# Substitutions in a minibinder for a tail fiber assembly protein

The target was a tail fiber assembly protein from Enterobacteriaceae, or possibly one domain of it: MQNKYSPSMNTFFMAEFMRRYEQAGTLPDDAIEIPDEVFKEYTGEPPDGMMRVAGSDGLPAWAEIIYTQEPSAR

The starting design was this 90-residue minibinder: GKKTKKDVFVELFLEDNPEKTEEEARKILFGKPPMPPGLEYEIMGYQQDLVAFNRQFNIYPDRLTEEQLEIALDFQKDAIKEIKKLEKLR

This is the structural model for those sequences.
């Protein structure tokens, strides 16, 4: 089984737990299979001032945090 | 005492980052930028909870006890439920 990403939930589902997701009904309908490299990059620490978002292609992407310009997250 | 779901993630984070305090760990894992409240802000807040979940599993995929795993998967499920509720308000 492969790791999956849901753009609507902006989260990943681990291959190891796919049966548990199915039993619990947690897996969104839009979850897609993704490569391990994408999973590792976007589940790691974000670059400074960025957050993970669903890109326009339905894959994860980094976007700047633009709501308040407060530097408290540094 | 009883642990919250977030306490499990904080404990795991501190095992790999022993120089951090609990307050620092909570801010790194679950801190939200200071933004005005609104529907999209609340949805993003739960998405940040899912980011913290994903980060801990990327670090500890094989190290969770069965109890910790159950708590973590419940945390993911709960955040997804809250996002679905908020999306109905759009």
């Amino acid at each position: 089984m492969q790791n999956k990403y849901s753009p609507s939930m902006n989260t990943f589902f681990m291959a190891e737990f796919m049966r548990r997701y199915e039993q619990a009904g947690t897996l969104p309908d839009d979850a897609i299979e993704i490569p391990d490299e994408v999973f590792k990059e976007y589940t790691g620490e974000p670059p400074d001032g960025m957050m993970r978002v669903a890109g326009s292609d339905g894959l994860p992407a980094w976007a700047e945090i633009i709501y308040t310009q407060e530097p408290s997250a540094r | 005492g009883k642990k919250t779901k977030k306490d499990v993630f904080v404990e795991l984070f501190l095992e790999d980052n022993p120089e951090k305090t609990e307050e620092e760990a909570r801010k790194i894992l679950f801190g939200k930028p200071p933004m005005p409240p609104g529907l999209e802000y609340e949805i993003m807040g739960y998405q940040q909870d899912l980011v913290a979940f994903n980060r801990q599993f990327n670090i500890y995929p094989d190290r969770l006890t069965e109890e910790q795993l159950e708590i973590a998967l419940d945390f993911q499920k709960d955040a997804i439920k809250e996002i679905k509720k908020l999306e109905k308000l759009r």

Binder helices 3 and 4 lay across the target's strand from Asn10 to Phe13. Around it, the target offered nonpolar side chains such as Met9, Met14 and Phe17, and charged ones including Arg20, Glu45 and Arg52.

All structures and changes in binding came from computation, and none was measured. Each mutant of the binder was compared with the parent sequence, meaning the best design up to that point.

## V51L

V51L, in helix 3, left predicted binding essentially unchanged. Leucine rested against target Arg52 as valine had, so the extra carbon found no new partner. Salt bridges to target Glu45 and Arg20 disappeared, as did a like-charge encounter with Glu16. The parent sequence stayed.

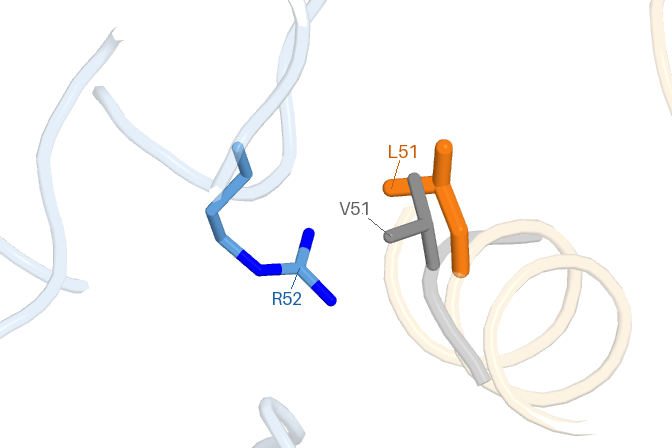
V51L beside target Arg52, with the old side chain gray, the new one orange and target residues blue. Here and below, any dashes link polar atoms that lie close in one sampled model; the text goes by what most predictions agree on, which may be fewer bonds.

## N54D and E87H

With N54D and E87H, computed binding went up. In helix 3, Asp54 kept asparagine's hydrogen bonds to target Thr11 and the Phe12 backbone, while its bond to Arg52 became a salt bridge. In helix 4, His87 settled against target Ser8, which glutamate had only grazed. Pairing a carboxylate with arginine was an appealing explanation, but either substitution could have contributed. Both were carried forward.

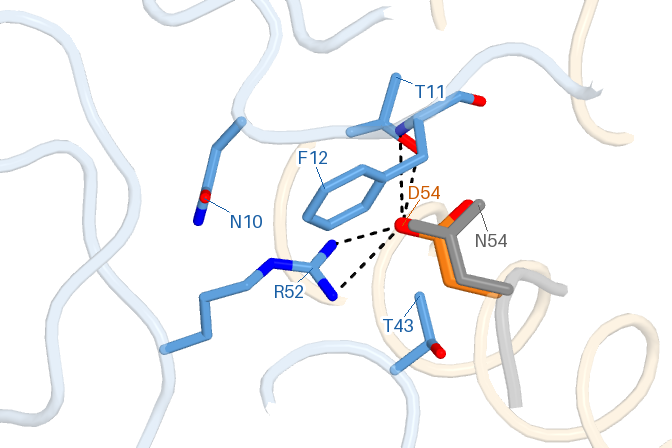
N54D among target Thr11, Phe12, Thr43 and Arg52.

## E19D

The loop substitution E19D was predicted to be tolerated, with no clear gain. Neither glutamate nor the shorter aspartate made lasting contact with the target, and the charge stayed the same. Glu19 was retained.

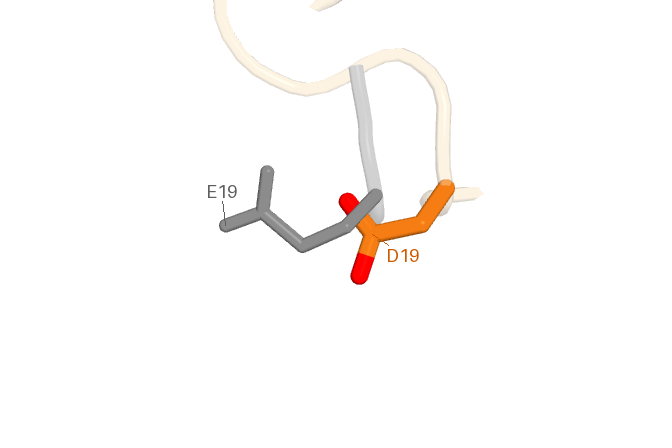
E19D, with no target residue near enough to be drawn.

## L69M and L73K

Predicted binding was far weaker with L69M and L73K, both in helix 4. Leu69 had leaned on target Phe17, and Leu73 on Arg20 and Tyr21, whereas the mutant could not be placed reliably. Lysine may have been repelled by that arginine, though methionine's part could not be separated. Both leucines stayed.

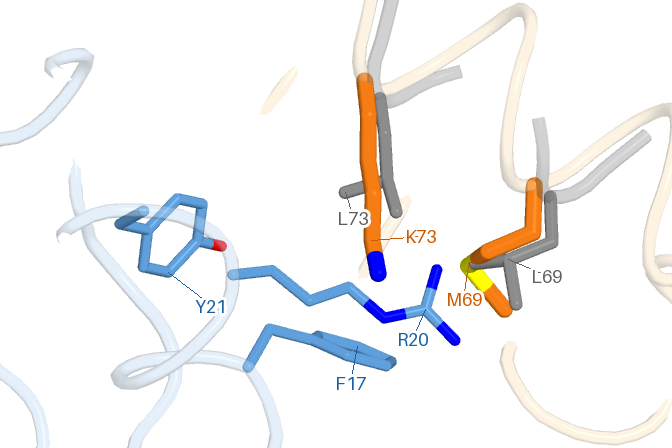
L69M and L73K overlaid on the parent's pose, near target Phe17, Arg20 and Tyr21.

## K6R, P61H and E66M

Combining K6R, P61H and E66M gave a better predicted binder. Position 6, in helix 1, remained away from the target, and Met66 in helix 4 only brushed target Arg20. In helix 3, proline had touched target Met14, and histidine reached both Met14 and Phe17. That added ring contact was a plausible source of the gain, although it was never tested alone. This mutant became the parent sequence.

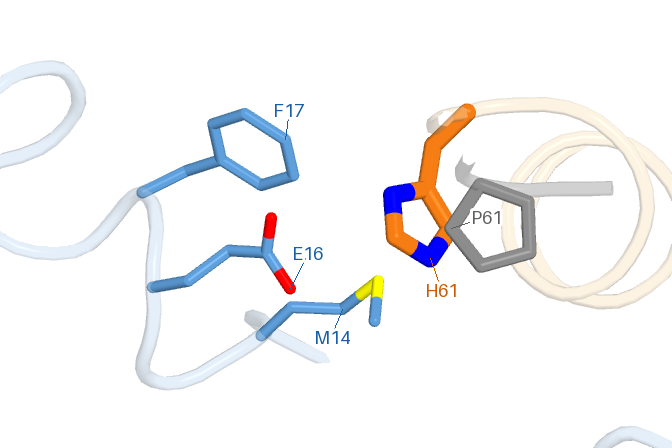
P61H beside target Met14, Glu16 and Phe17.

## L50H

On its own, L50H was predicted to be severely damaging. Leucine in helix 3 had fitted against target Thr11, but with histidine no dependable arrangement of the complex emerged. A rigid, polar ring probably suited this spot on the strand poorly, and Leu50 was kept.

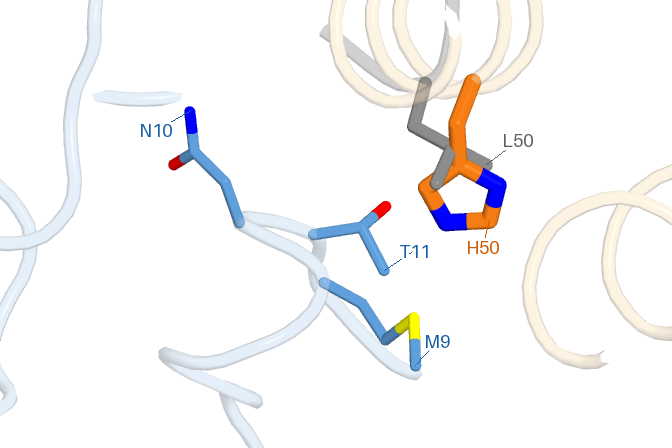
L50H overlaid on the parent's pose, near target Met9, Asn10 and Thr11.

## K77Q, I83F and K84Y

Computed binding went down sharply with K77Q, I83F and K84Y in helix 4. Gln77 gained a hydrogen bond to target Thr26, and both new rings kept contact with Met9. However, the binder shifted, losing Gln47's hold on target Ser8 and Met9 and Arg55's salt bridge to target Glu45. The bulky rings may have forced that movement. None of the three was adopted.

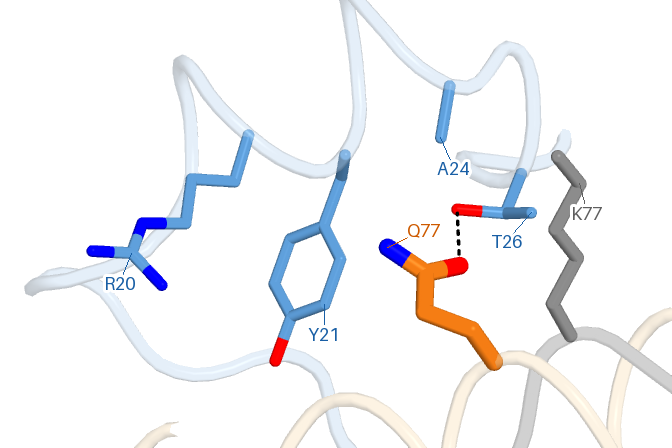
K77Q near target Arg20, Tyr21, Ala24 and Thr26.

## F57K, Q76N and I80R

The mutant carrying F57K, Q76N and I80R was a much poorer predicted binder, and its position on the target was uncertain. Phe57 had covered target Met14 and Phe17, Ile80 had covered Met9 and Phe13, and Gln76 had bonded to the Phe12 backbone. Placing two charges on nonpolar surfaces while shortening a hydrogen-bonding side chain offered several possible causes. The parent sequence stood.

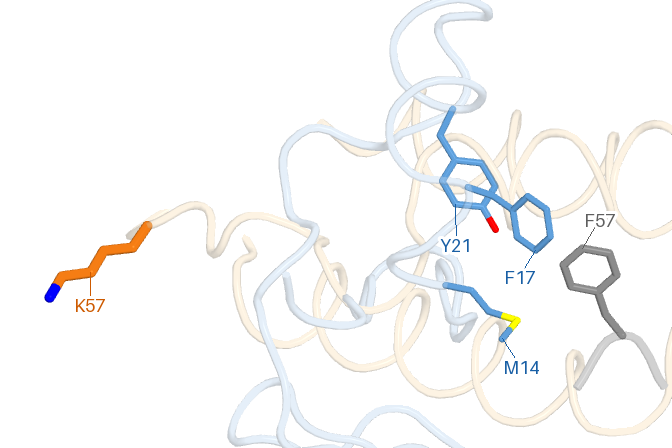
F57K overlaid on the parent's pose, near target Met14, Phe17 and Tyr21.

## Q48H, D54S and E70Q

Together, Q48H, D54S and E70Q greatly reduced predicted binding. His48 lost glutamine's faint contacts. Ser54 still bonded to target Thr11, but no longer to the Phe12 backbone or Arg52. In helix 4, Gln70 made only a hydrogen bond to target Arg20, where glutamate had formed a salt bridge. Losing two charge pairs probably mattered, and the mutant was set aside.

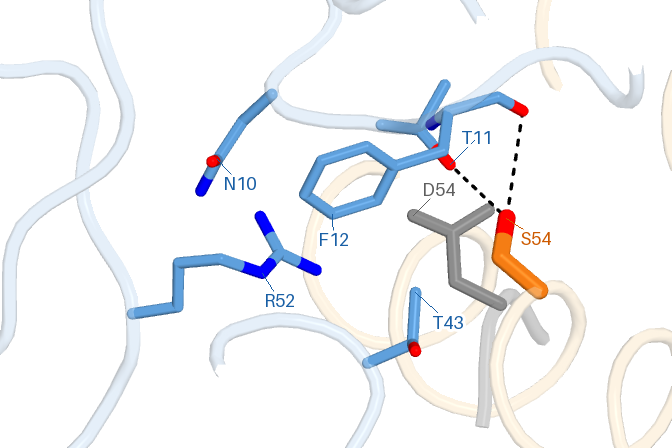
D54S among target Thr11, Phe12, Thr43 and Arg52.

## F57V

Predicted binding was weaker after F57V, in helix 3. Valine still touched target Met14 but no longer reached Phe17, and Arg55 lost its salt bridge to target Glu45. New contacts with target Thr43 evidently did not compensate. Valine seemed too short to span this nonpolar patch, so the parent sequence was unchanged.

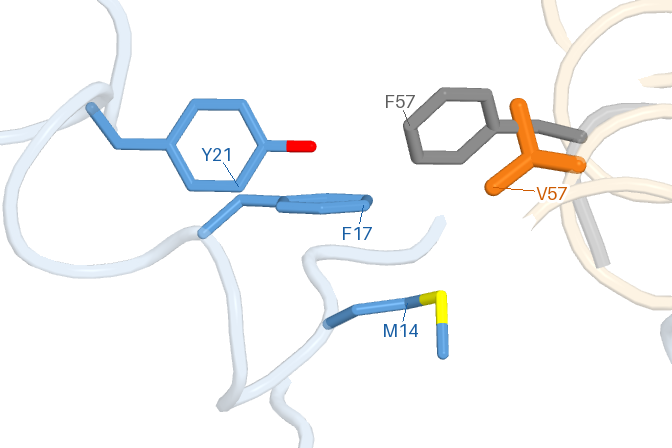
F57V beside target Met14, Phe17 and Tyr21.

## P34A, D54S and Q76R

With P34A, D54S and Q76R, computed binding fell steeply, and no trustworthy complex was obtained. Pro34, in a loop, had merely skimmed the target, whereas Asp54 and Gln76 had both bonded to its Phe12 backbone. Changing those two at once may have loosened the grip on the strand, though the blame could not be divided. All three were dropped.

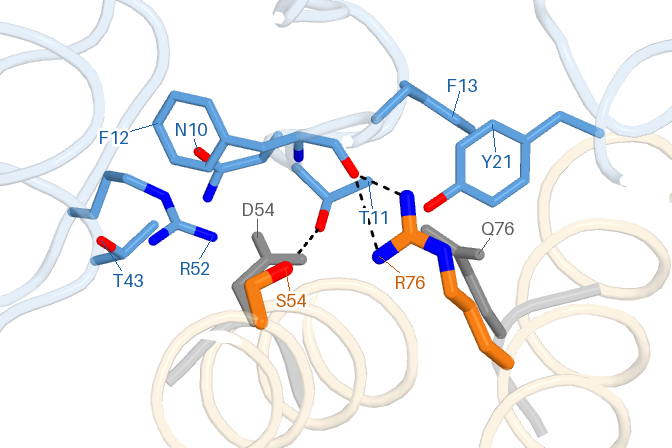
D54S and Q76R near target Thr11, Phe12, Phe13 and Arg52.

## L50A

L50A made a far poorer predicted binder. Alanine still touched target Thr11, but nearby Asp54 lost its hydrogen bond to that residue, and Arg55 its salt bridge to target Glu45. Taken with the histidine result, this suggested that position 50 needed both bulk and nonpolar character to seat helix 3. Leucine remained.

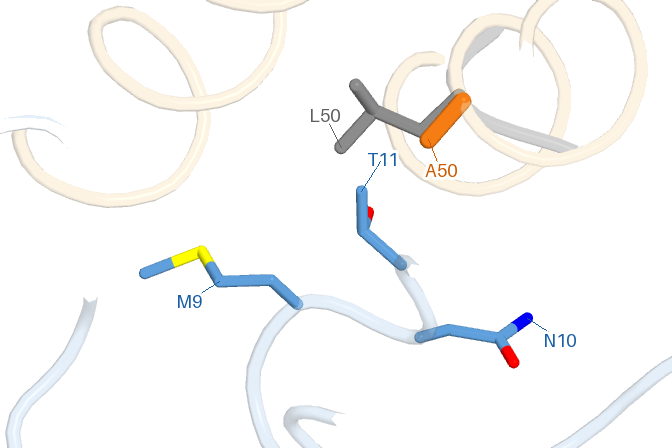
L50A beside target Met9, Asn10 and Thr11.

## Q76Y

The helix 4 substitution Q76Y was predicted to be highly damaging. Glutamine had bonded to the target's Phe12 backbone while lying against Phe13, and the tyrosine mutant found no convincing placement. A stiff aromatic ring probably could not thread in to the backbone as a flexible side chain could. Gln76 was kept.

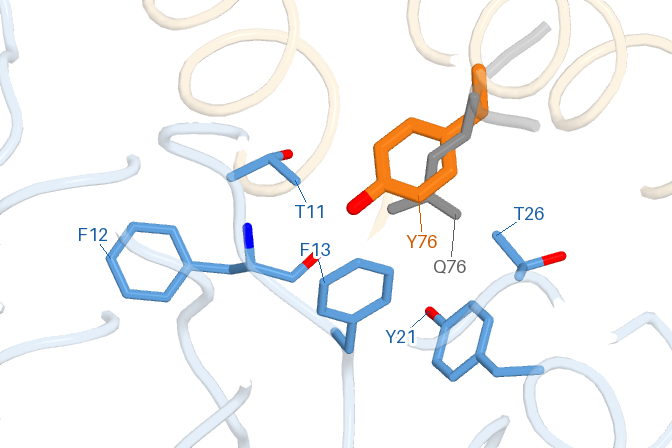
Q76Y overlaid on the parent's pose, near target Thr11, Phe12, Phe13 and Tyr21.

## Q48L and E70I

Predicted binding dropped a long way with Q48L and E70I, leaving the docking unresolved. Gln48 in helix 3 had lightly touched target Asn10, Met51 and Arg52, and Glu70 had paired with target Arg20. Nonpolar replacements could offer neither hydrogen bonds nor charge, although which loss mattered more was unclear. Neither substitution was retained.

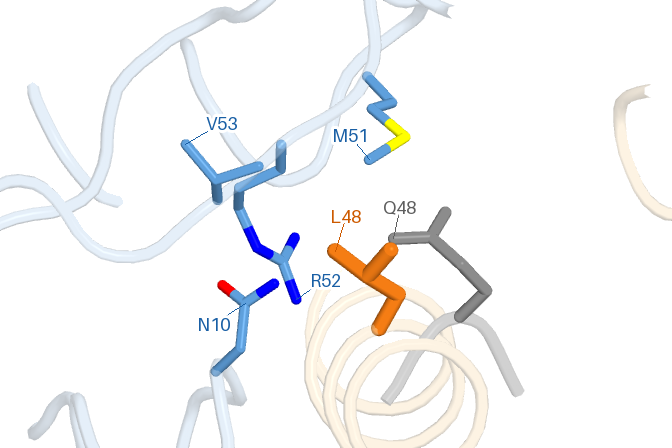
Q48L overlaid on the parent's pose, near target Asn10, Met51, Arg52 and Val53.

## M35S, D54S and H61N

For M35S, D54S and H61N, predicted binding was much weaker, with no reliable model of the complex. Met35, in a loop, had lacked a steady partner. The other substitutions removed the carboxylate facing target Arg52 and the ring against target Met14 and Phe17. Ser54 had now appeared in three failing mutants, which cast suspicion on it without isolating it. The parent sequence held.

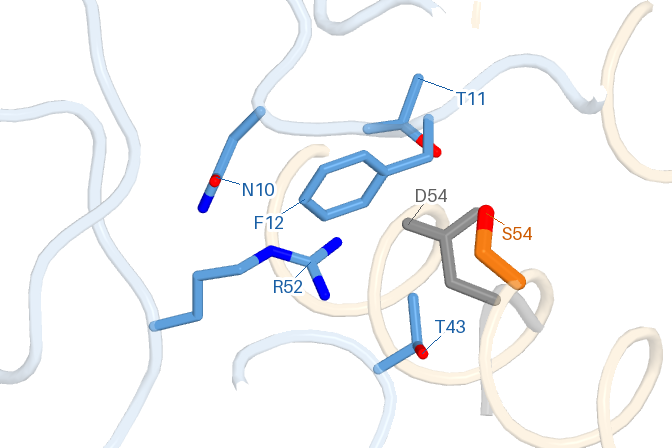
D54S overlaid on the parent's pose, near target Thr11, Phe12, Thr43 and Arg52.

## M35F, N58A and Q76R

M35F, N58A and Q76R together left predicted binding about level. Phe35 found no steady partner, and Ala58 in helix 3 loosened asparagine's contact with target Phe39. Arg76 preserved glutamine's contacts with the target's Phe12 backbone and Phe13, and added a hydrogen bond to Thr11. A long, flexible donor thus seemed acceptable here, pointing to arginine's companions as the likelier trouble in the earlier Q76R mutant. The parent sequence was not replaced.

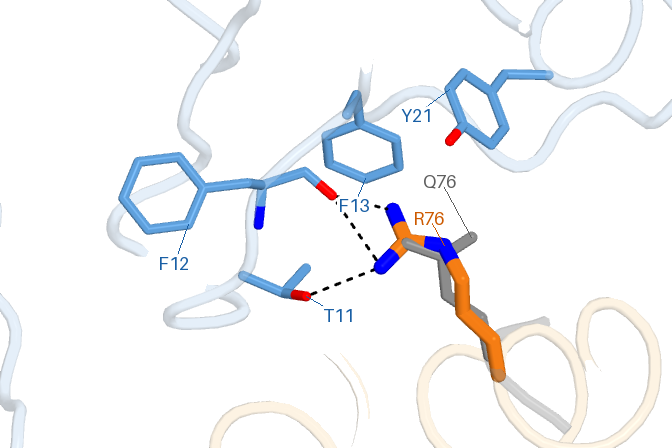
Q76R beside target Thr11, Phe12, Phe13 and Tyr21.

## F57L

F57L greatly improved predicted binding. Like phenylalanine, leucine touched both target Met14 and Phe17. Around it, His61 gained a hydrogen bond to target Glu16, Asn58 met target Thr43, and Leu73 met target Tyr21. Leucine apparently had the reach that valine lacked, while being compact enough to let both helices settle closer. This mutant became the parent sequence.

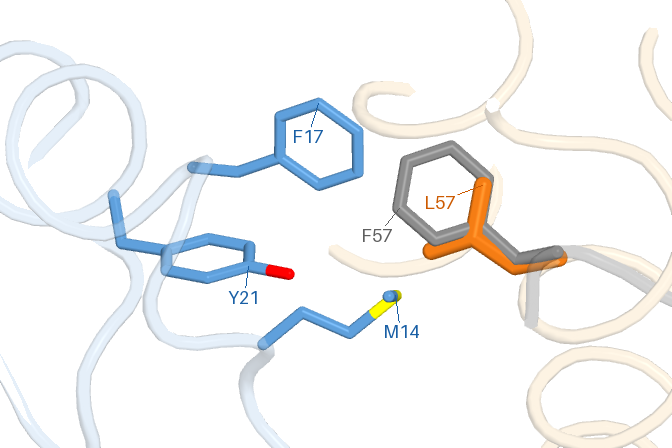
F57L beside target Met14, Phe17 and Tyr21.

## K77Q and I80K

Computed binding went down with K77Q and I80K in helix 4. Gln77 added hydrogen bonds to target Thr26. Lys80 kept isoleucine's contact with target Met9 but left Phe13, bonding instead to the backbone of Gly25 and Thr26, while His87 lost target Ser8. The new polar contacts may not have repaid the lost nonpolar cover of Phe13. Neither substitution was carried forward.

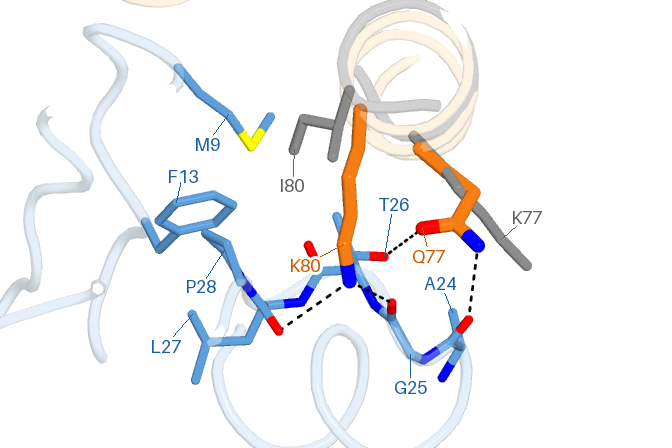
K77Q and I80K near target Met9, Phe13, Ala24, Gly25 and Thr26.

## R55D and L69F

The pair R55D and L69F was predicted to be very damaging. In helix 3, Asp55 kept arginine's hydrogen bond to the target's Gly44 backbone but lost contact with Glu45. Phe69 touched target Phe17 and Arg20, as leucine had. A negative charge near Glu45 was a plausible cause, though crowding by the larger ring could not be excluded. The parent sequence stayed.

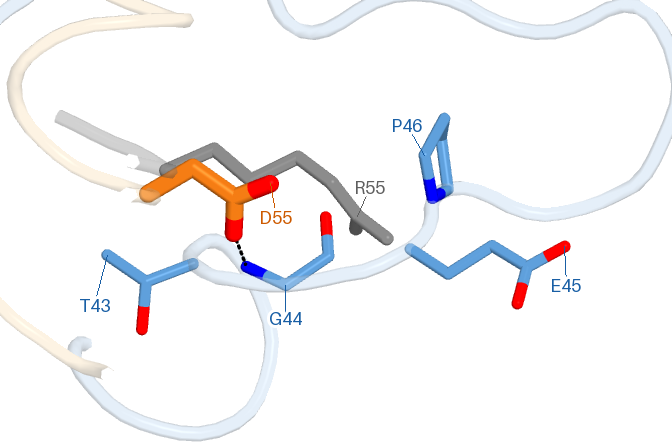
R55D beside target Thr43, Gly44, Glu45 and Pro46.

## The resulting design

The best design carried K6R, N54D, F57L, P61H, E66M and E87H. It was a far better predicted binder than the start, with a confidently modelled interface.

Its sequence was: GKKTKRDVFVELFLEDNPEKTEEEARKILFGKPPMPPGLEYEIMGYQQDLVAFDRQLNIYHDRLTMEQLEIALDFQKDAIKEIKKLHKLR

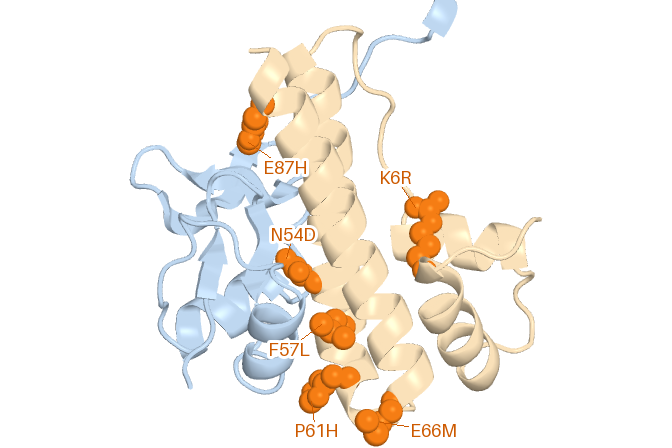
The final complex, with the target pale blue, the binder pale orange and side chains that differ from the start as orange spheres.

## What the target wanted

The predictions favored a binder that held the target's strand with both helices. Binder Asp54 bonded to target Thr11 and the Phe12 backbone while pairing with Arg52, and binder position 76 reached the same backbone through a long, flexible donor, glutamine or apparently arginine.

The clearest nonpolar preferences were for leucine at binder position 50, against target Thr11, and at 57, across target Met14 and Phe17. Evidence from combined substitutions also supported keeping binder His61, Leu69 and Leu73 over the target's Phe17 to Tyr21 region, and Ile80 over its Met9 and Phe13. It likewise favored binder Arg55 near target Glu45, and binder Glu70, which at times paired with target Arg20.

The predictions argued against alanine or histidine at binder position 50, valine at 57 and tyrosine at 76. Less directly, they discouraged serine at 54, aspartate at 55, positive charges at 57, 73 and 80, and paired aromatic rings at 83 and 84. Extra hydrogen bonds at the rim did not rescue mutants that had disturbed these central contacts.